Substitutions in a nanobody modelled against an oomycete cullin neddylation domain

The target was a cullin neddylation domain-containing protein from Peronosporaceae: MLTNCSPKVVKVATREVEEDRKMALQASIVRVLKTRRDILEPQLMIEVAEMLVSQFVPTATAIKQNVEILIQKEYLRRHESDPTRFLYAA

The starting nanobody, numbered sequentially along its chain, was: QVQLVESGGGLVQAGGSLRLSCVVSGSTSSINYVGWYRQAPGKQRELVAAIRSSGTISYVDSVKGRFTISKDNAKKTVYLQMNSLKPEDTADYFCNLLILLDELSAVWGQGTQVTVSS

Computed backbone of the complex, before any changes:
């Protein structure tokens, strides 16, 4: 029989799932950029989702947020004349 | 708004063939990623074959050389040709698309049962 779970236990499990998904998402974005070197945002979103679909389906918002994180960490950068185009920078 | 309907499943003897179809209806600009998955009773759903947006095709090892995935963009239909069927191929087969319209989403069909008798 399932025992009552405290809010702390549920919160910890949710946080660990969110961290695992964030790590997978960032790893997938970097892998796509390492392979492509140069990619447009719509294609990046599709290819990242292709890598993850058996585990979870990322939202476009989550992909965009993690792209921004990776740009700040200098793993990738925006193309100077096309802000929807990303280049591998690491 | 986007729907997938699988068909072509059924009962077949080992060594036989089936062709599964997955018809895509609704508003979509193109079929980018397509995949066929299967789920046997008591097991997790597994990828069987996929056409990635790059055009790269992949298969799980157990079906390589026996199954062929293809698509017809004009008919918005995805196929899985299954030859040399084995009892271990018995499963519910699902097609899957990734759609980028307003939001990125995965669309799944209801599935079509394939039963391979020995």
């Amino acid at each position: 029989m399932l025992t009552n779970c405290s809010p702390k236990v549920v919160k910890v499990a949710t946080r660990e799932v969110e961290e695992d998904r964030k790590m997978a998402l960032q790893a997938s974005i970097v892998r796509v950029l390492k392979t492509r070197r140069d990619i447009l945002e719509p294609q990046l979103m599709i290819e990242v989702a292709e890598m993850l679909v058996s585990q979870f389906v990322p939202t476009a918002t989550a992909i965009k947020q993690n792209v921004e994180i990776l740009i700040q960490k200098e793993y990738l950068r925006r193309h100077e004349s096309d802000p929807t185009r990303f280049l591998y920078a690491a | 708004q986007v729907q997938l309907v699988e068909s072509g499943g059924g009962l077949v003897q080992a060594g036989g063939s089936l062709r599964l179809s997955c018809v895509v209806s609704g508003s979509t600009s193109s079929i980018n990623y397509v995949g066929w998955y299967r789920q046997a009773p008591g097991k997790q759903r597994e990828l069987v074959a996929a056409i990635r947006s790059s055009g790269t095709i992949s298969y799980v090892d157990s079906v390589k050389g026996r199954f062929t995935i293809s698509k017809d963009n004009a008919k918005k239909t995805v196929y899985l040709q299954m030859n040399s069927l084995k009892p271990e191929d018995t499963a519910d087969y699902f097609c899957n698309l990734l759609i980028l319209l307003d939001e990125l989403s995965a669309v799944w069909g209801q599935g079509t049962q394939v039963t391979v008798s020995s």

All structures and effects on binding described here came from computational prediction, not from laboratory measurement.

The first step made S54P in CDR2, where the serine only grazed target R36. Applied to the starting binder, S54P was predicted to be detrimental to binding. The variant could not be placed reliably on the target. So slight a contact hardly explained this, and proline may instead have constrained the loop backbone.

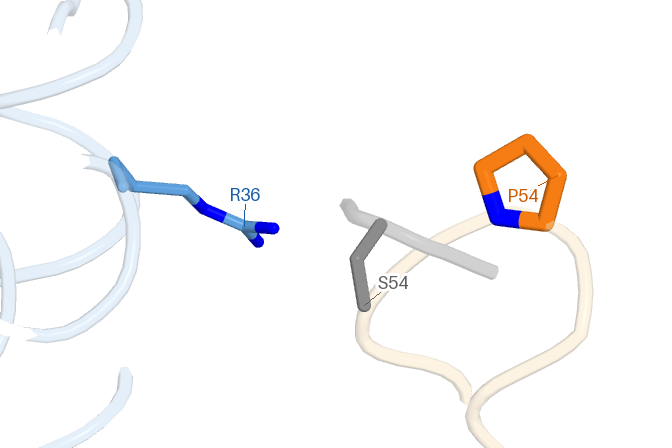
S54P overlaid on the earlier pose near target R36, with the old side chain in gray, the new in orange and target residues in blue. The close-ups each come from a single predicted structure, whose polar contacts are dashed; the description keeps to bonds found in a majority of the models.

The second step combined S53M in CDR2 with L104F in CDR3. S53 had hydrogen-bonded to target Q43 and E50, while L104 lay against target A49 and P58. According to the model, the pair likely diminished binding. No dependable pose emerged. Methionine lacks the serine hydroxyl and phenylalanine needs more room than leucine, so either could have been responsible.

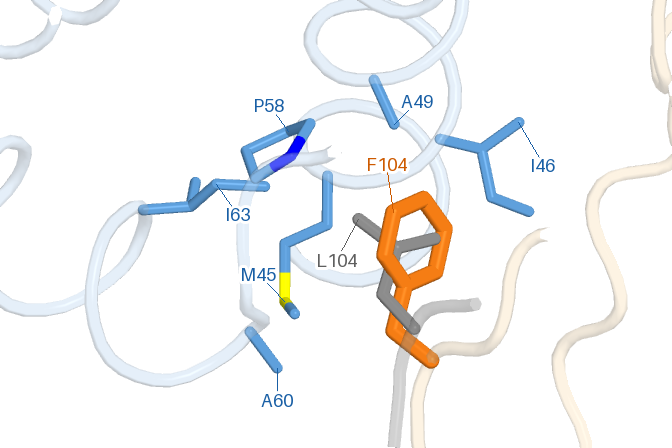
L104F among target M45, I46, A49 and P58.

Next came R52M and S53T in CDR2, with L100G in CDR3. R52 had brushed target E50, S53 made the hydrogen bonds just described, and L100 rested on target P42, M45 and I46. Evaluated against the target, this variant showed a loss in predicted affinity. Its placement was uncertain. Stripping the leucine from a nonpolar patch was a plausible cause, although the CDR2 changes could also have contributed.

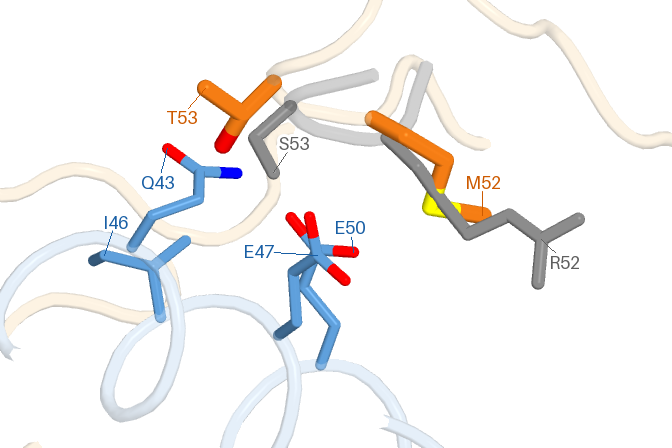
S53T and R52M overlaid on the earlier pose near target Q43, E47 and E50.

The fourth step paired Y33G in CDR1 with L98W in CDR3. Both original residues contacted target E50 and V53, and L98 also reached A49. Placed in the template, the best design so far, the pair shifted predicted binding unfavorably. The model settled on no arrangement with confidence. Glycine may have left a gap over the target helix, or tryptophan may have crowded it.

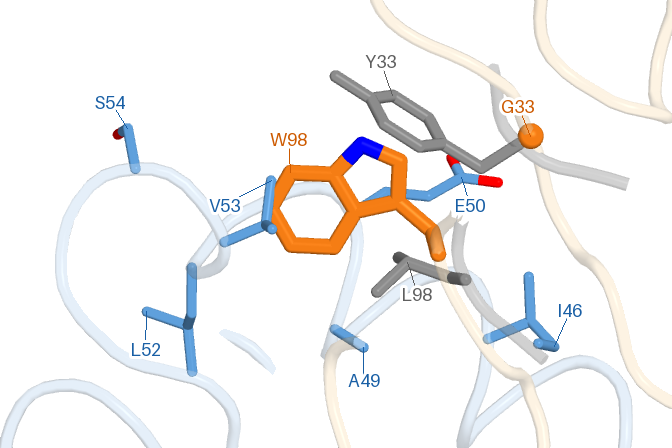
L98W and Y33G overlaid on the earlier pose beside target A49, E50 and V53.

The fifth step introduced I57L, at a CDR2 position without persistent target contact, and L104I, at the leucine lying against target A49 and P58. The combination was predicted to be beneficial for binding and became the template. L57 remained out of contact, while I104 met target M45, A49 and V57. The differently branched side chain perhaps fitted this nonpolar surface better, but its effect was not separated from that of I57L.

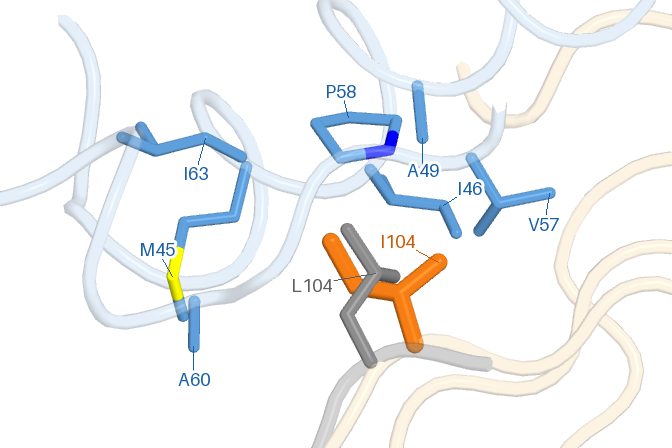
L104I beside target M45, A49, V57 and P58.

The sixth step made I31L and Y33R in CDR1 and S54T in CDR2. In the template, I31 had no lasting contact, Y33 leaned on target E50, and S54 hydrogen-bonded to target R36. The model indicated that the three likely enhanced binding, and all were carried forward. L31 now covered target P42 and I46, while R33 lay along I46 and formed a salt bridge with E50. The added nonpolar contact and charge pairing may have outweighed the apparent costs: T54 only skimmed target Q43, binder I104 left target M45, and binder R52 approached the similarly charged target R36.

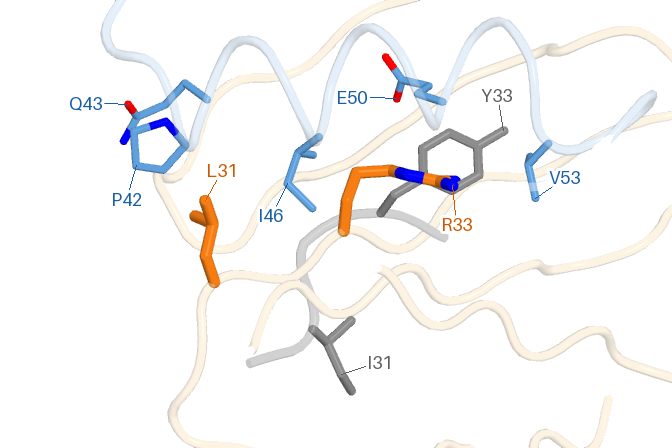
Y33R and I31L near target P42, I46 and E50.

R52K, L98H and L100I followed together. Besides lying near target R36, R52 now rested on E47 and formed a salt bridge with E50. L98 covered target A49, E50 and V53, and L100 covered P42, M45 and I46. The variant showed a large loss in computed affinity, and no credible pose was found. Although lysine kept the charge and isoleucine the hydrophobicity, both altered the shape, and histidine brought polarity to a largely nonpolar contact. Any of these might have disturbed the fit.

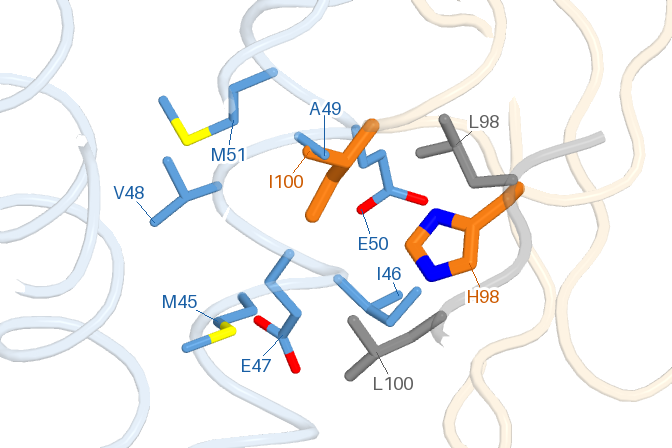
L98H and L100I overlaid on the earlier pose near target M45, I46, A49 and E50.

The eighth step comprised R52Q, I99V and I104V. R52 held its salt bridge to target E50, I99 in CDR3 made no consistent contact, and I104 touched target A49 and V57. In the template, these substitutions moved predicted binding in an unfavorable direction. Q52 retained only a marginal contact with E50, V104 kept both partners, V99 grazed target I46, and binder E103 gained contact with target A60. Loss of the salt bridge was the most evident explanation, though the smaller residue at 104 may also have mattered.

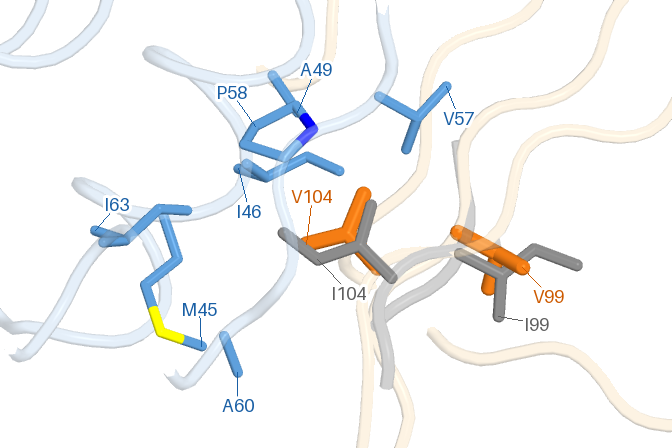
I104V and I99V with target I46, A49 and V57.

The ninth step joined R33N, I99W and I104Y. R33 had contacted target I46 and paired with E50, I99 had no regular partner, and I104 sat on target A49 and V57. Applied to this binder, the set was predicted to be severely detrimental. The complex could not be modelled with confidence. Asparagine lacks the reach and charge of arginine, and two large aromatic rings may have been hard to accommodate in CDR3.

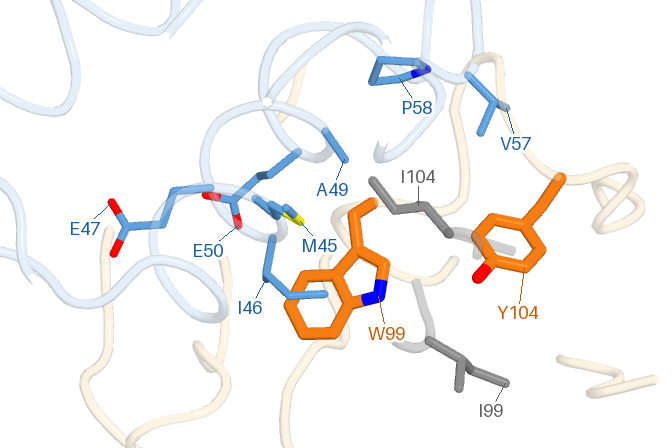
I104Y and I99W overlaid on the earlier pose near target I46, A49 and V57.

The tenth step paired I104V with A106V in CDR3, where both original residues touched target V57 and I104 also touched A49. By the model's account, the pair likely weakened binding greatly. No trustworthy pose resulted. Since V104 had kept its contacts in the eighth step, suspicion fell on the added bulk at 106, although A106V was not tested alone.

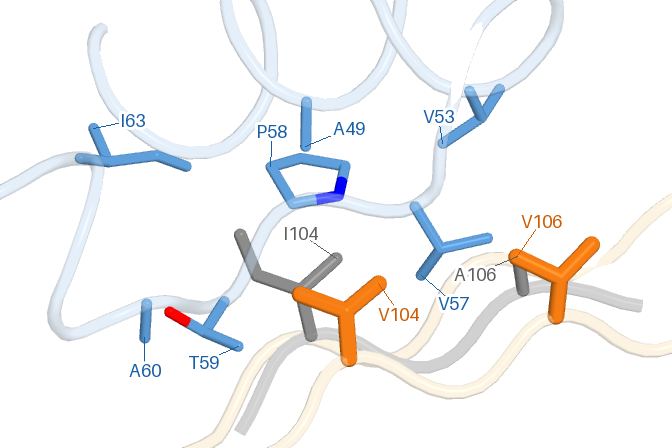
I104V and A106V near target A49, V53 and V57.

A106S was then made singly, replacing the alanine that rested on target V57. Assessed against the target, the variant showed essentially no change in predicted affinity, and the template kept its alanine. Serine preserved the V57 contact, suggesting that a small side chain sufficed here even when polar.

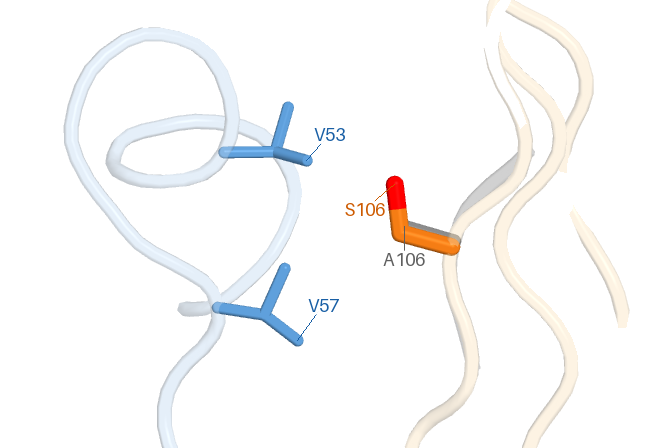
A106S beside target V53 and V57.

The twelfth step made I99V alone, at the CDR3 position that had no stable target contact. Placed in the template, I99V shifted predicted binding favorably and was retained. V99 touched target I46 only lightly, but binder E103 again gained contact with target A60, so the benefit may have arisen indirectly through the loop's conformation. The result also suggested that the loss in the eighth step lay with R52Q, I104V or both.

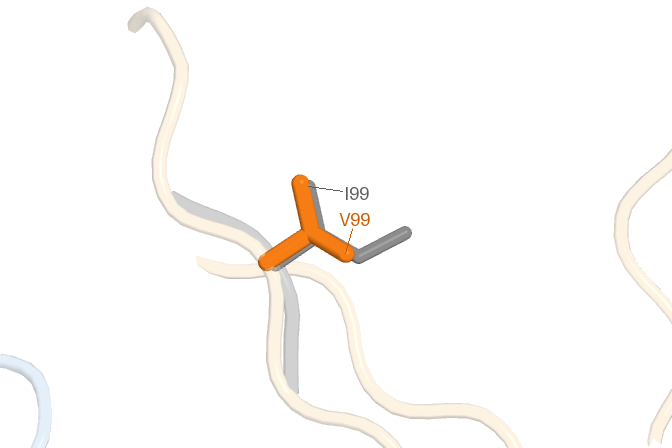
I99V, with no target residue near enough to be drawn.

The thirteenth step, S105V, altered another CDR3 residue that lacked a sustained contact. It was predicted to be about neutral for binding and was not adopted. V105 likewise stayed clear of the target. Binder I104 gained target M45, while L100 lost it and E103 lost its packing against target A60, changes that may have roughly cancelled.

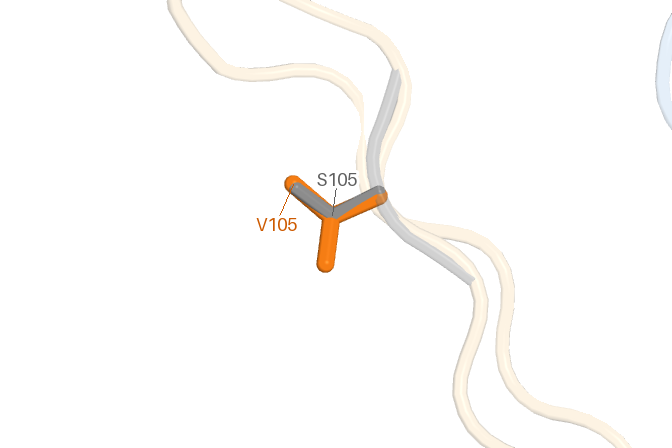
S105V, with no target residue within drawing range.

The fourteenth step made R33K, where the arginine lay against target I46 and E50. From the model's results, this single substitution likely reduced binding sharply. K33 still touched E50 but no longer I46, and binder E103 lost its packing against target A60. Positive charge alone thus appeared insufficient, and the longer arginine, with its flat guanidinium group, probably spanned the two target residues better.

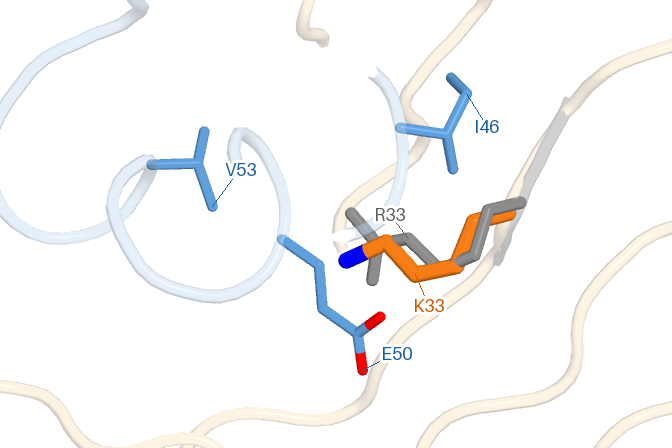
R33K near target I46, E50 and V53.

The fifteenth step combined R33F, E103D and I104H. R33 spanned target I46 and E50, E103 lay against target A60 and hydrogen-bonded to its backbone, and I104 now contacted target A49 and P58. This variant showed a large drop in modelled affinity and had no well-defined pose. It removed the arginine, shortened the glutamate and placed a polar ring on a nonpolar surface. Given R33K, the first change was a likely contributor, but the shares could not be separated.

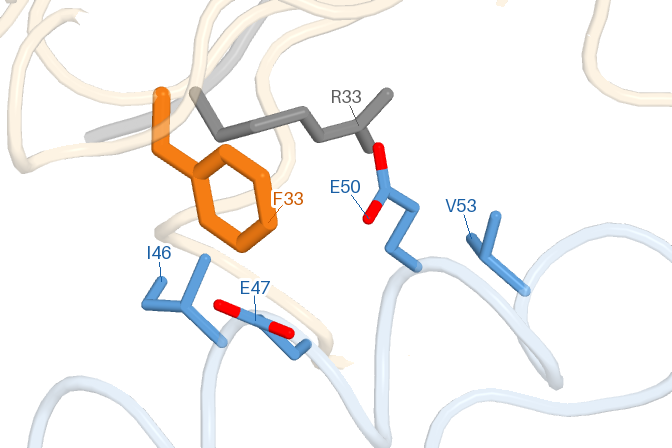
R33F overlaid on the earlier pose near target I46, E50 and V53.

The sixteenth step paired T28I, at a CDR1 position without steady contact, with E103D, at the glutamate engaging target A60. Introduced into the template, the pair shifted predicted binding unfavorably. I28 found no partner. D103 kept the backbone hydrogen bond but no longer packed against A60, and binder A106 lost target V57. The shorter side chain may have pulled CDR3 out of position, although an effect of T28I was not excluded.

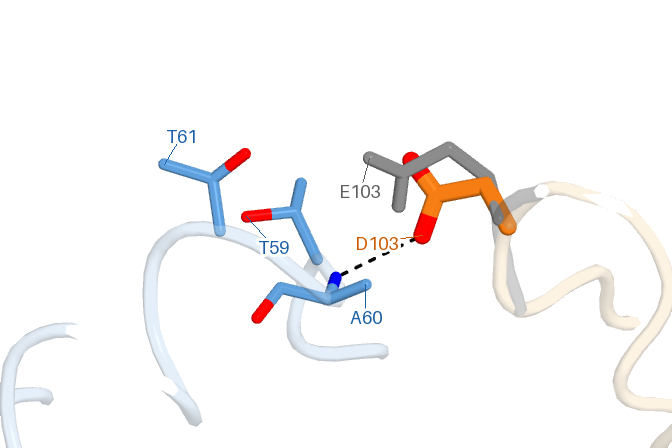
E103D beside target T59, A60 and T61.

The best design overall was the template from the twelfth step, carrying I31L, Y33R, S54T, I57L, I99V and L104I. It was predicted to bind far better than the starting nanobody, with moderate confidence in the modelled interface. Its sequence was: QVQLVESGGGLVQAGGSLRLSCVVSGSTSSLNRVGWYRQAPGKQRELVAAIRSTGTLSYVDSVKGRFTISKDNAKKTVYLQMNSLKPEDTADYFCNLLVLLDEISAVWGQGTQVTVSS

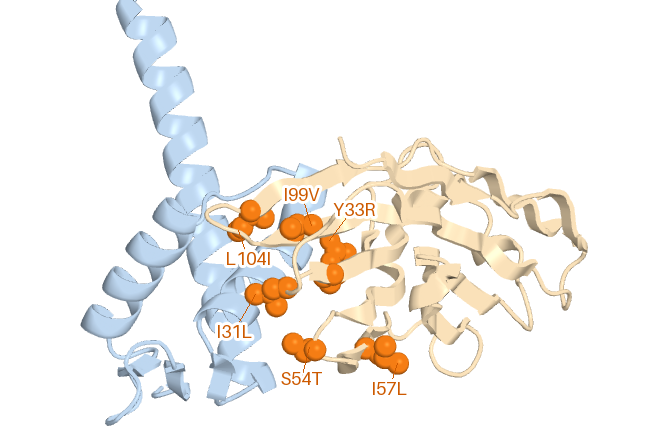
The final complex, with the target in pale blue, the binder in pale orange and side chains that differ from the start as orange spheres.

Overall, the predictions favored aliphatic side chains over the target's nonpolar surface: binder L31 and L100 around target P42, M45 and I46, L98 over A49 and V53, and I104 beside A49 and P58. Around target E50 they favored arginines, with binder R33 also covering I46 and R52 supplying a salt bridge. At the edge of the site they favored a glutamate at binder 103 reaching target A60, alanine or serine at 106 against target V57, and valine over isoleucine at 99. Binder Y37, N96 and W108 also contacted target V53, but were never varied.

The clearest substitutions to avoid, on these predictions, were lysine at binder 33 and proline at 54, each tested alone. Designs with rings at 98, 99 or 104, glycine at 33 or 100, aspartate at 103, valine at 104 or 106, or a replacement for R52 or S53 were also disfavored, though only in combinations that left individual contributions uncertain.